# Mutating an antibody Fv against a Bacteroidota helix-turn-helix protein

The target, a helix-turn-helix domain-containing protein from Bacteroidota: MNHLNRAVKEATGKPTTVHIAERIIGEAKALLHHTSWSTAEIAYSLGFEYPTYFNNFFKKHTGTTPLAFRKAT

The starting Fv, numbered sequentially along each chain: VH: EVQLVESGGGLVKPGGSLRLSCAASGFAFRTKAMHWVRQAPGKGLEWVSSITGLMQSAYYADSVKGRFTISRDNSGNSLFLQMNSLRVEDTAVYYCARQLVKIRRNGIIITLDNWGQGTLVTVSS VL: QSVLTQTPSASGTPGQRVTISCSGSRSNIGGSDVYWFQQFPGAAPQLLIYRNDKRPSGVPARFSGSKSDTSASLAISGLRSEDEAHYYCAAYDSSTKRQVFGGGTKVTVL

The two are predicted to dock like this:
């Protein structure tokens, strides 16, 4: 049951991972805008174990895929 | 091999200025957040400032806000700390450090995995 | 004044086990991973333990970390003279949005 993890998030107000996720997303957007690196190259440079984790992480936090974000900007 | 080499330390009077540099090699500098951490003689470690990679967002300890400015030159693989209005309590060895980030399904690892040798700043009358 | 509290010193004889404590709060150790650094005299700090209990390559198995609630611990088993150093804990603090350090523990080998 995952309610301990949920309780820690609620007790600290904003989970540590959310503060750090905001910084990672900012860097990801900068890489998408300022480089021609593939999404896999961006994922590895940001420390993601697999590119699919980055794609899902980015979509969860921004509402769009990394490639769609690059095309729109 | 990751290397970080600080320079620019020295003796300065209170109210003076110094600019510290950190030369980085052996890694993709422009994508890594970088930190300054200081250690007063005989004391522990104190976080001073950090800067993100491409966004170059800067963060400061309250004790140095308004006096210190962190910056980076990503094309020259260099990190800087401009220190103005120096005080005796700023006397310390100043280290630059690289932030390691690993992002896994079950968590995020963030730490300072590589440190330079440090450069001494002495603020004294 | 350090944000994380460590006792200033610990000692043991070769072969003994030494434990170093690090005390924090819900905004740091309670909500984020703990890191440990080793610093020899005249040298820069080096990463010893990351993510509470993981060792980087090259760190001997006799170093171990643990975390419970808002406290963390570093243990050195089979103490050796080369372990004489300062040891610092560190964590991210969500209330101040920055890295915080303990005051350090000097380990002396008798």
């Amino acid at each position: 049951m995952n309610h301990l993890n949920r309780a820690v998030k609620e007790a600290t107000g904003k989970p540590t991972t959310v503060h750090i996720a905001e910084r990672i997303i900012g860097e990801a957007k900068a890489l998408l805008h300022h480089t021609s690196w593939s999404t896999a190259e961006i994922a590895y440079s940001l420390g993601f174990e697999y590119p699919t984790y980055f794609n899902n992480f980015f979509k969860k936090h921004t509402g769009t895929t990394p490639l769609a974000f690059r095309k729109a900007t | 091999e990751v290397q970080l080499v600080e320079s620019g330390g020295g003796l300065v009077k209170p109210g003076g200025s110094l600019r510290l540099s950190c030369a980085a090699s052996g890694f993709a500098f422009r994508t890594k957040a970088m930190h300054w951490v200081r250690q007063a003689p005989g004391k522990g470690l104190e976080w001073v400032s950090s800067i993100t990679g491409l966004m170059q967002s800067a963060y400061y300890a309250d004790s140095v806000k308004g006096r210190f400015t962190i910056s980076r030159d990503n094309s020259g693989n260099s990190l800087f700390l401009q220190m103005n209005s120096l005080r005796v309590e700023d006397t310390a060895v100043y280290y630059c450090a690289r932030q390691l980030v690993k992002i896994r399904r079950n968590g995020i690892i963030i730490t300072l995995d590589n440190w330079g040798q440090g450069t001494l700043v002495t603020v004294s009358s | 004044q350090s944000v994380l509290t460590q006792t200033p010193s610990a000692s043991g004889t070769p072969g003994q086990r030494v434990t170093i404590s690090c005390s924090g709060s819900r905004s740091n150790i309670g909500g984020s991973d703990v890191y440990w650094f080793q610093q020899f005299p005249g040298a820069a700090p080096q990463l010893l333990i990351y993510r509470n209990d993981k060792r980087p390559s090259g760190v001997p198995a006799r170093f171990s970390g643990s975390k419970s609630d808002t406290s963390a611990s570093l243990a050195i088993s089979g103490l050796r003279s080369e372990d004489e150093a300062h040891y610092y804990c560190a964590a991210y603090d969500s209330s101040t949005k920055r890295q915080v350090f303990g005051g350090g523990t000097k380990v002396t080998v008798l």

All structures and binding effects here are computed predictions that would need experimental confirmation.

## 1. Heavy I103S + light S32H

This mutant was predicted to diminish binding. Heavy Ile103, in CDR-H3, had packed against target Ile24, Gly47 and Phe48 and formed backbone hydrogen bonds with Gly47 and Glu49. Light Ser32, in CDR-L1, had rested on target Thr16. The mutant could not be placed reliably. Serine probably offered too little to that hydrophobic patch, though the bulkier histidine may also have mattered.

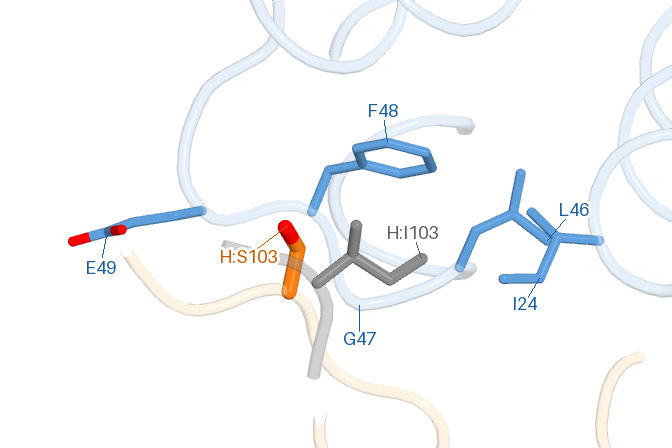
Heavy I103S overlaid on the earlier pose near target Ile24, Gly47 and Phe48, with the old side chain gray, the new one orange and target residues blue. Each close-up shows one of several predicted models, with close polar atoms joined by dashes; the description keeps to bonds found in a majority of the models.

## 2. Heavy V101H

Histidine at this CDR-H3 position was predicted to diminish binding and left the pose uncertain. Valine had only grazed target Leu46 and Gly47, so lost contacts explain little; perhaps a larger, polar ring fitted poorly.

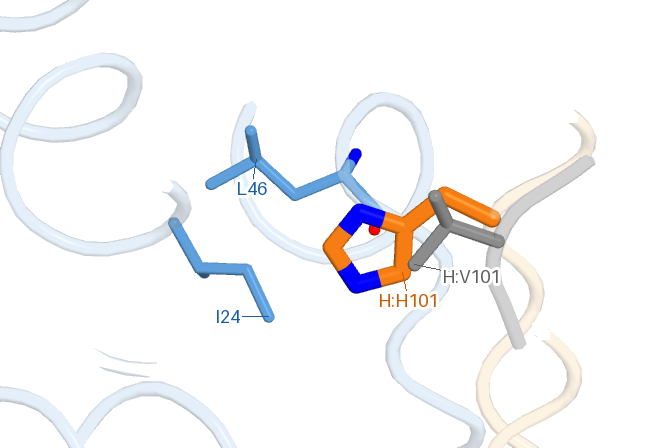
Heavy V101H overlaid on the earlier pose, with target Ile24 and Leu46.

## 3. Light Y92L

Predicted binding diminished with light Y92L, in CDR-L3. The tyrosine had packed against target Thr16, and no dependable pose emerged with leucine. A flat aromatic ring may cover this helix surface better than a shorter, branched side chain.

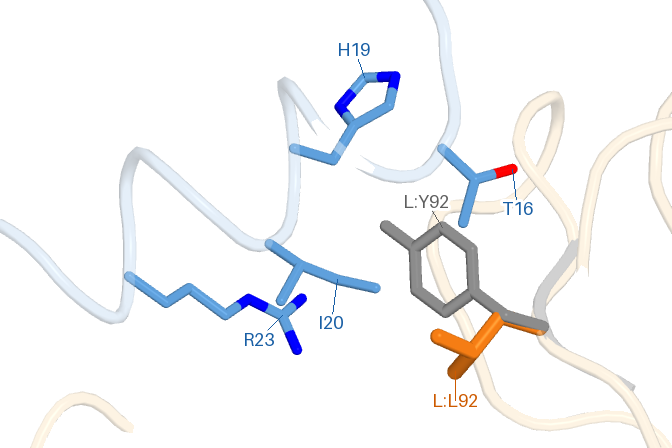
Light Y92L overlaid on the earlier pose, with target Thr16, His19, Ile20 and Arg23.

## 4. Heavy T31F + light R26V

Together these mutations were predicted to diminish binding. Heavy Thr31, in CDR-H1, had leaned on target Trp37, while light Arg26, in CDR-L1, had no persistent target contact. Phenylalanine may have crowded the tryptophan, but with two changes and an unresolved pose, the cause stayed open.

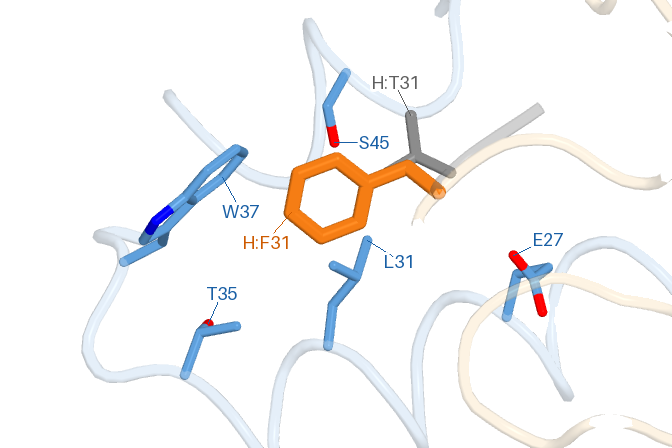
Heavy T31F near target Leu31, Trp37 and Ser45.

## 5. Heavy Y59W + I110E

This pair left predicted binding about the same. In CDR-H2, Trp59 packed on target Arg23 as tyrosine had. In CDR-H3, Glu110 kept isoleucine's contact with target Ile20 and added a salt bridge to Arg23, while light Lys97 lost its packing on target His19. That loss, or the cost of putting a charge beside Ile20, may have offset the bridge.

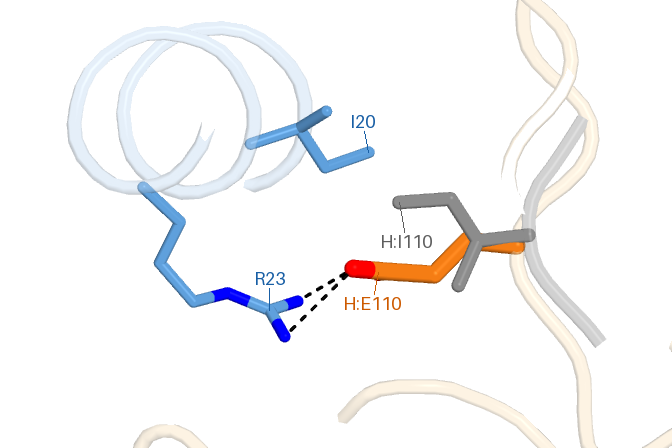
Heavy I110E with target Ile20 and Arg23.

## 6. Heavy T52N

Asparagine here was predicted to diminish binding. Thr52, in CDR-H2, had hydrogen-bonded to target Glu27, and the mutant had no trustworthy pose. Asparagine can also donate hydrogen bonds, so threonine's shorter reach and particular geometry probably mattered.

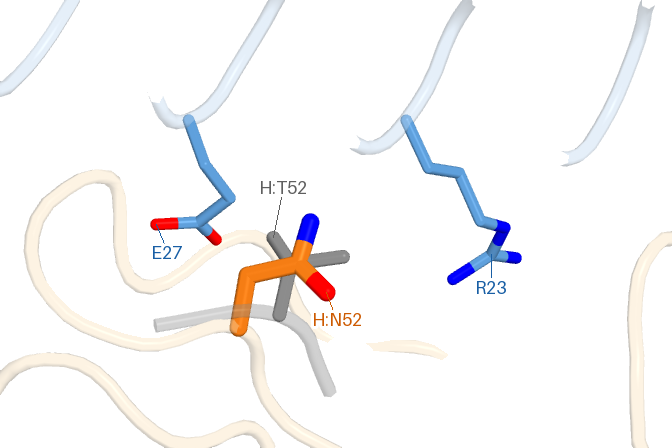
Heavy T52N with target Arg23 and Glu27.

## 7. Heavy Q99E

Heavy Q99E was predicted to boost binding greatly, and the mutant became the reference. Gln99, in CDR-H3, had made no lasting target contact, whereas glutamate formed a salt bridge with target Arg23. It supplied a complementary charge with almost no change in shape. That apparently outweighed three lost contacts: heavy Gly53's backbone hydrogen bond to target Glu27, heavy Tyr59's packing on Arg23 and heavy Ile108's on Ile20.

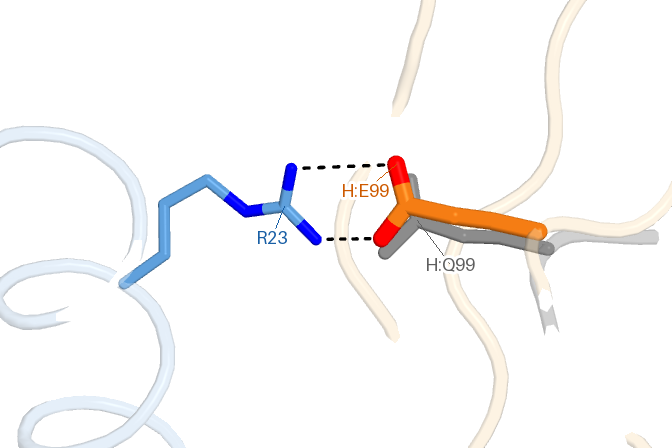
Heavy Q99E with target Arg23.

## 8. Light S94Q

Predicted binding was essentially unchanged by light S94Q, and the Q99E reference stayed. In it, this CDR-L3 serine packed on target Thr16; glutamine merely brushed Pro15. The exact contact here seemed to matter little.

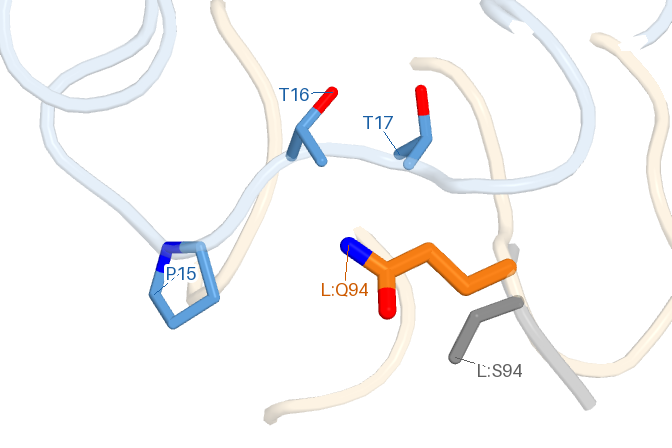
Light S94Q with target Pro15, Thr16 and Thr17.

## 9. Heavy I103R

Arginine at this position was predicted to diminish binding sharply. Isoleucine had packed on target Ile24 and Phe48, with its backbone bonded to Gly47 and Glu49, but the mutant could not be positioned with confidence. Burying a charge among those nonpolar side chains was probably costly, in keeping with the earlier serine mutant.

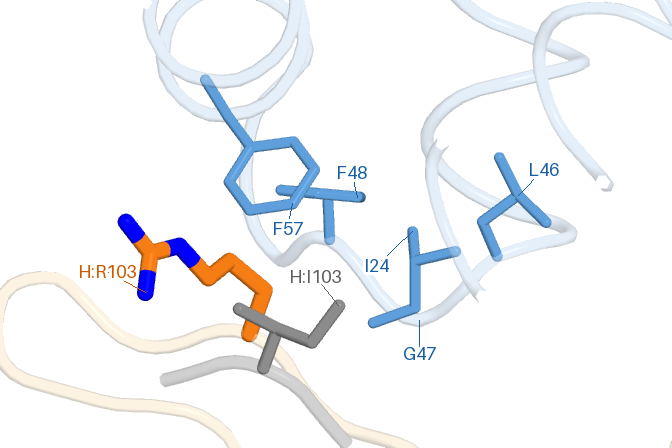
Heavy I103R with target Ile24, Leu46, Phe48 and Phe57.

## 10. Heavy G53S + R105L

The combination was predicted to diminish binding. In CDR-H2, Ser53 hydrogen-bonded to target Glu27, which glycine had scarcely reached. In CDR-H3, Arg105 had packed on target Ala7 and Tyr53; leucine kept Ala7 but exchanged Tyr53 for Leu4 and Tyr50, and heavy Ile103 picked up Tyr53. These contacts did not explain the decline, though losing glycine's flexibility or arginine's long reach might.

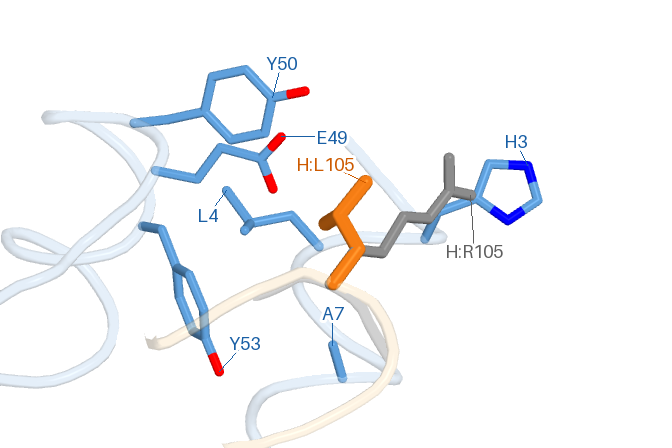
Heavy R105L with target Leu4, Ala7, Tyr50 and Tyr53.

## 11. Heavy M55V

A boost in predicted binding came with heavy M55V, which joined Q99E in the reference. Valine kept methionine's packing on target Gly26 and Glu27 and its backbone hydrogen bond to Glu27, but gave up Ala30. Elsewhere, heavy Ile103 regained packing on target Gly47, and heavy Arg104 packed on Glu49. A compact, less flexible side chain in CDR-H2 may have let the Fv settle more snugly.

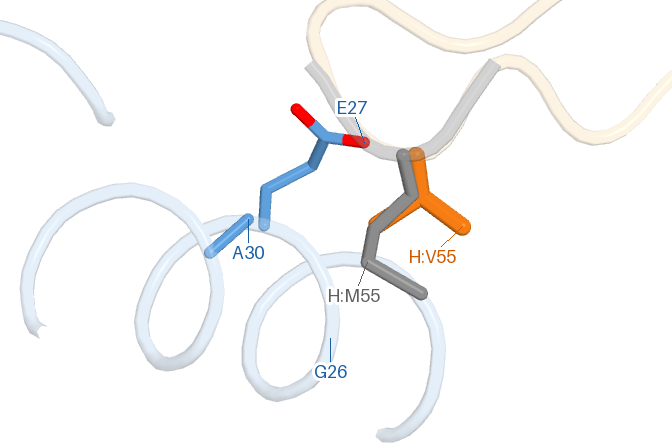
Heavy M55V with target Gly26, Glu27 and Ala30.

## 12. Heavy G53S + light R51L

These two mutations were predicted to diminish binding. Heavy Gly53 had just skimmed target Glu27, and serine this time made no stable contact. Light position 51, in CDR-L2, made none as either arginine or leucine, so an indirect effect seemed likely. Both G53S mutants had now fared worse, although that mutation was never tested alone.

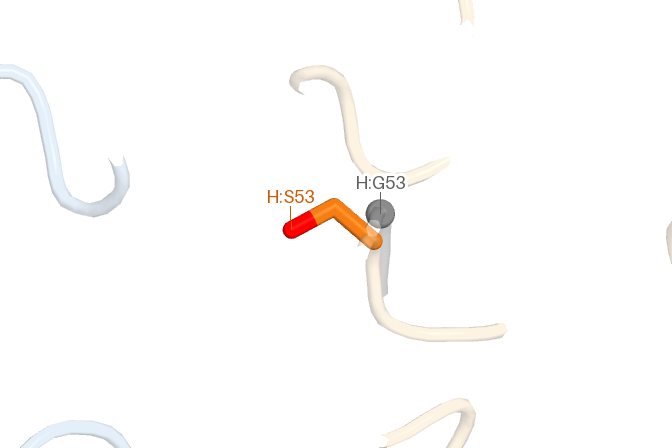
Heavy G53S, with the earlier binder overlaid on the new pose and no target residue near enough to draw.

## 13. Heavy L54I + I103M

This double mutant was predicted to boost binding and became the reference. In CDR-H2, Ile54 preserved leucine's backbone hydrogen bond to target Glu27 and its packing on Ala30 and Leu31. Met103 kept all of isoleucine's contacts and also reached target Phe57. Heavy Thr31 gained packing on target Ser45 and heavy Gly53 recovered its backbone bond to Glu27, while heavy Arg104 lost Glu49. Long, flexible and uncharged, methionine plausibly filled the hydrophobic patch better, but the two mutations' contributions could not be separated.

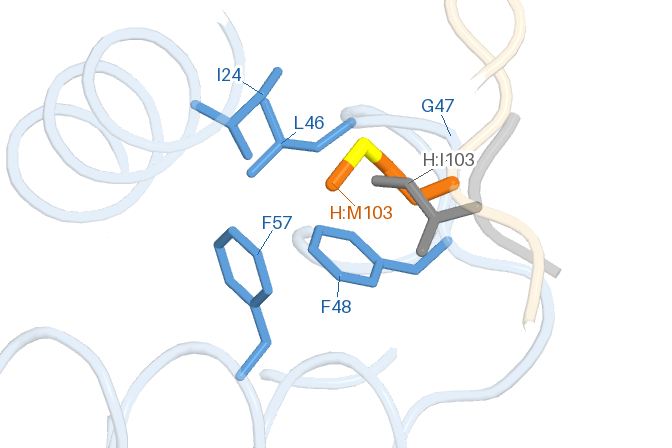
Heavy I103M with target Ile24, Gly47, Phe48 and Phe57.

## 14. Light Y92W

Tryptophan was predicted to make little difference to binding and was not kept. Tyr92 had by now been packing on both target Thr16 and Ile20. Tryptophan held only Thr16, and light Ser32 lost its own contact there. Set beside the leucine result, this suggested that an aromatic ring mattered but extra bulk added nothing.

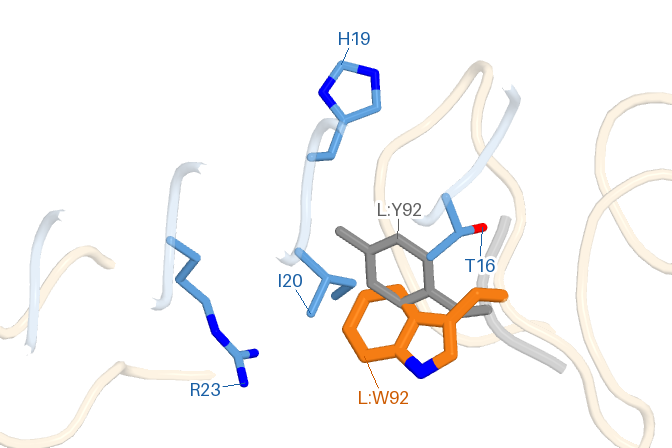
Light Y92W with target Thr16, His19, Ile20 and Arg23.

## 15. Heavy G107S

With heavy G107S, predicted binding held roughly level, and the reference stood. Neither glycine nor serine engaged the target consistently, and this part of CDR-H3 apparently had room for a small side chain.

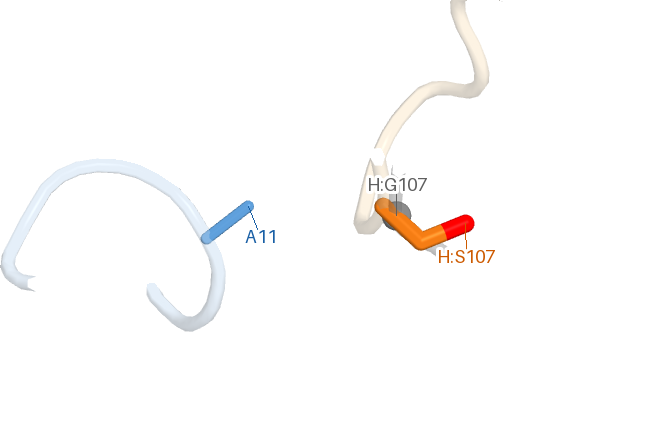
Heavy G107S with target Ala11.

## What the target wants

The best design carried heavy L54I + M55V + Q99E + I103M. It had a confidently modelled interface and was predicted to bind far better than the starting Fv.

Its sequence: VH: EVQLVESGGGLVKPGGSLRLSCAASGFAFRTKAMHWVRQAPGKGLEWVSSITGIVQSAYYADSVKGRFTISRDNSGNSLFLQMNSLRVEDTAVYYCARELVKMRRNGIIITLDNWGQGTLVTVSS VL: QSVLTQTPSASGTPGQRVTISCSGSRSNIGGSDVYWFQQFPGAAPQLLIYRNDKRPSGVPARFSGSKSDTSASLAISGLRSEDEAHYYCAAYDSSTKRQVFGGGTKVTVL

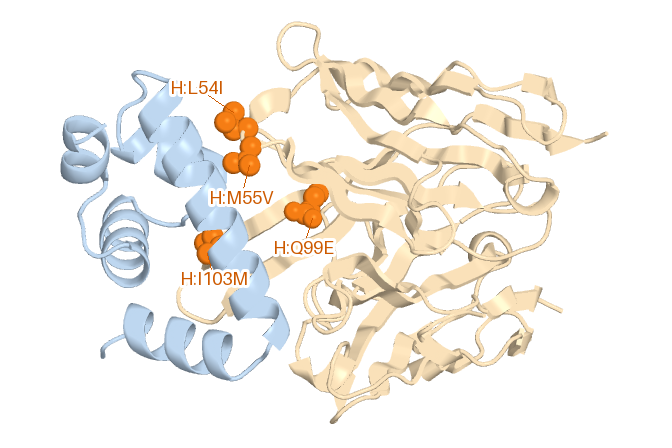
The final complex, with the target pale blue, the binder pale orange and side chains that differ from the start as orange spheres.

The predictions favor three main anchors. Target Arg23 wants a well-placed acid: glutamate at heavy 99 gave the largest gain, whereas the mutant with a bridge from heavy 110 gave none. The patch of target Ile24, Phe48 and Phe57 wants a hydrophobic side chain at heavy 103, methionine in the best design, with backbone bonds to Gly47 and Glu49. Target Glu27 wants hydrogen bonds from heavy Thr52 and the backbone of heavy 53 to 55, with an aliphatic residue at 54 against Ala30 and Leu31 and a compact valine at 55.

Around these, the models favor an aromatic at light 92 over target Thr16. The best design also retained heavy Thr31 on target Trp37, heavy Arg105 on Tyr53, and heavy Ile108 and Ile110 on Ile20. The predictions argue against arginine at heavy 103, histidine at heavy 101, asparagine at heavy 52 and leucine at light 92. Serine at heavy 53 or 103 and phenylalanine at heavy 31 also look unfavorable, though each was seen only alongside another mutation.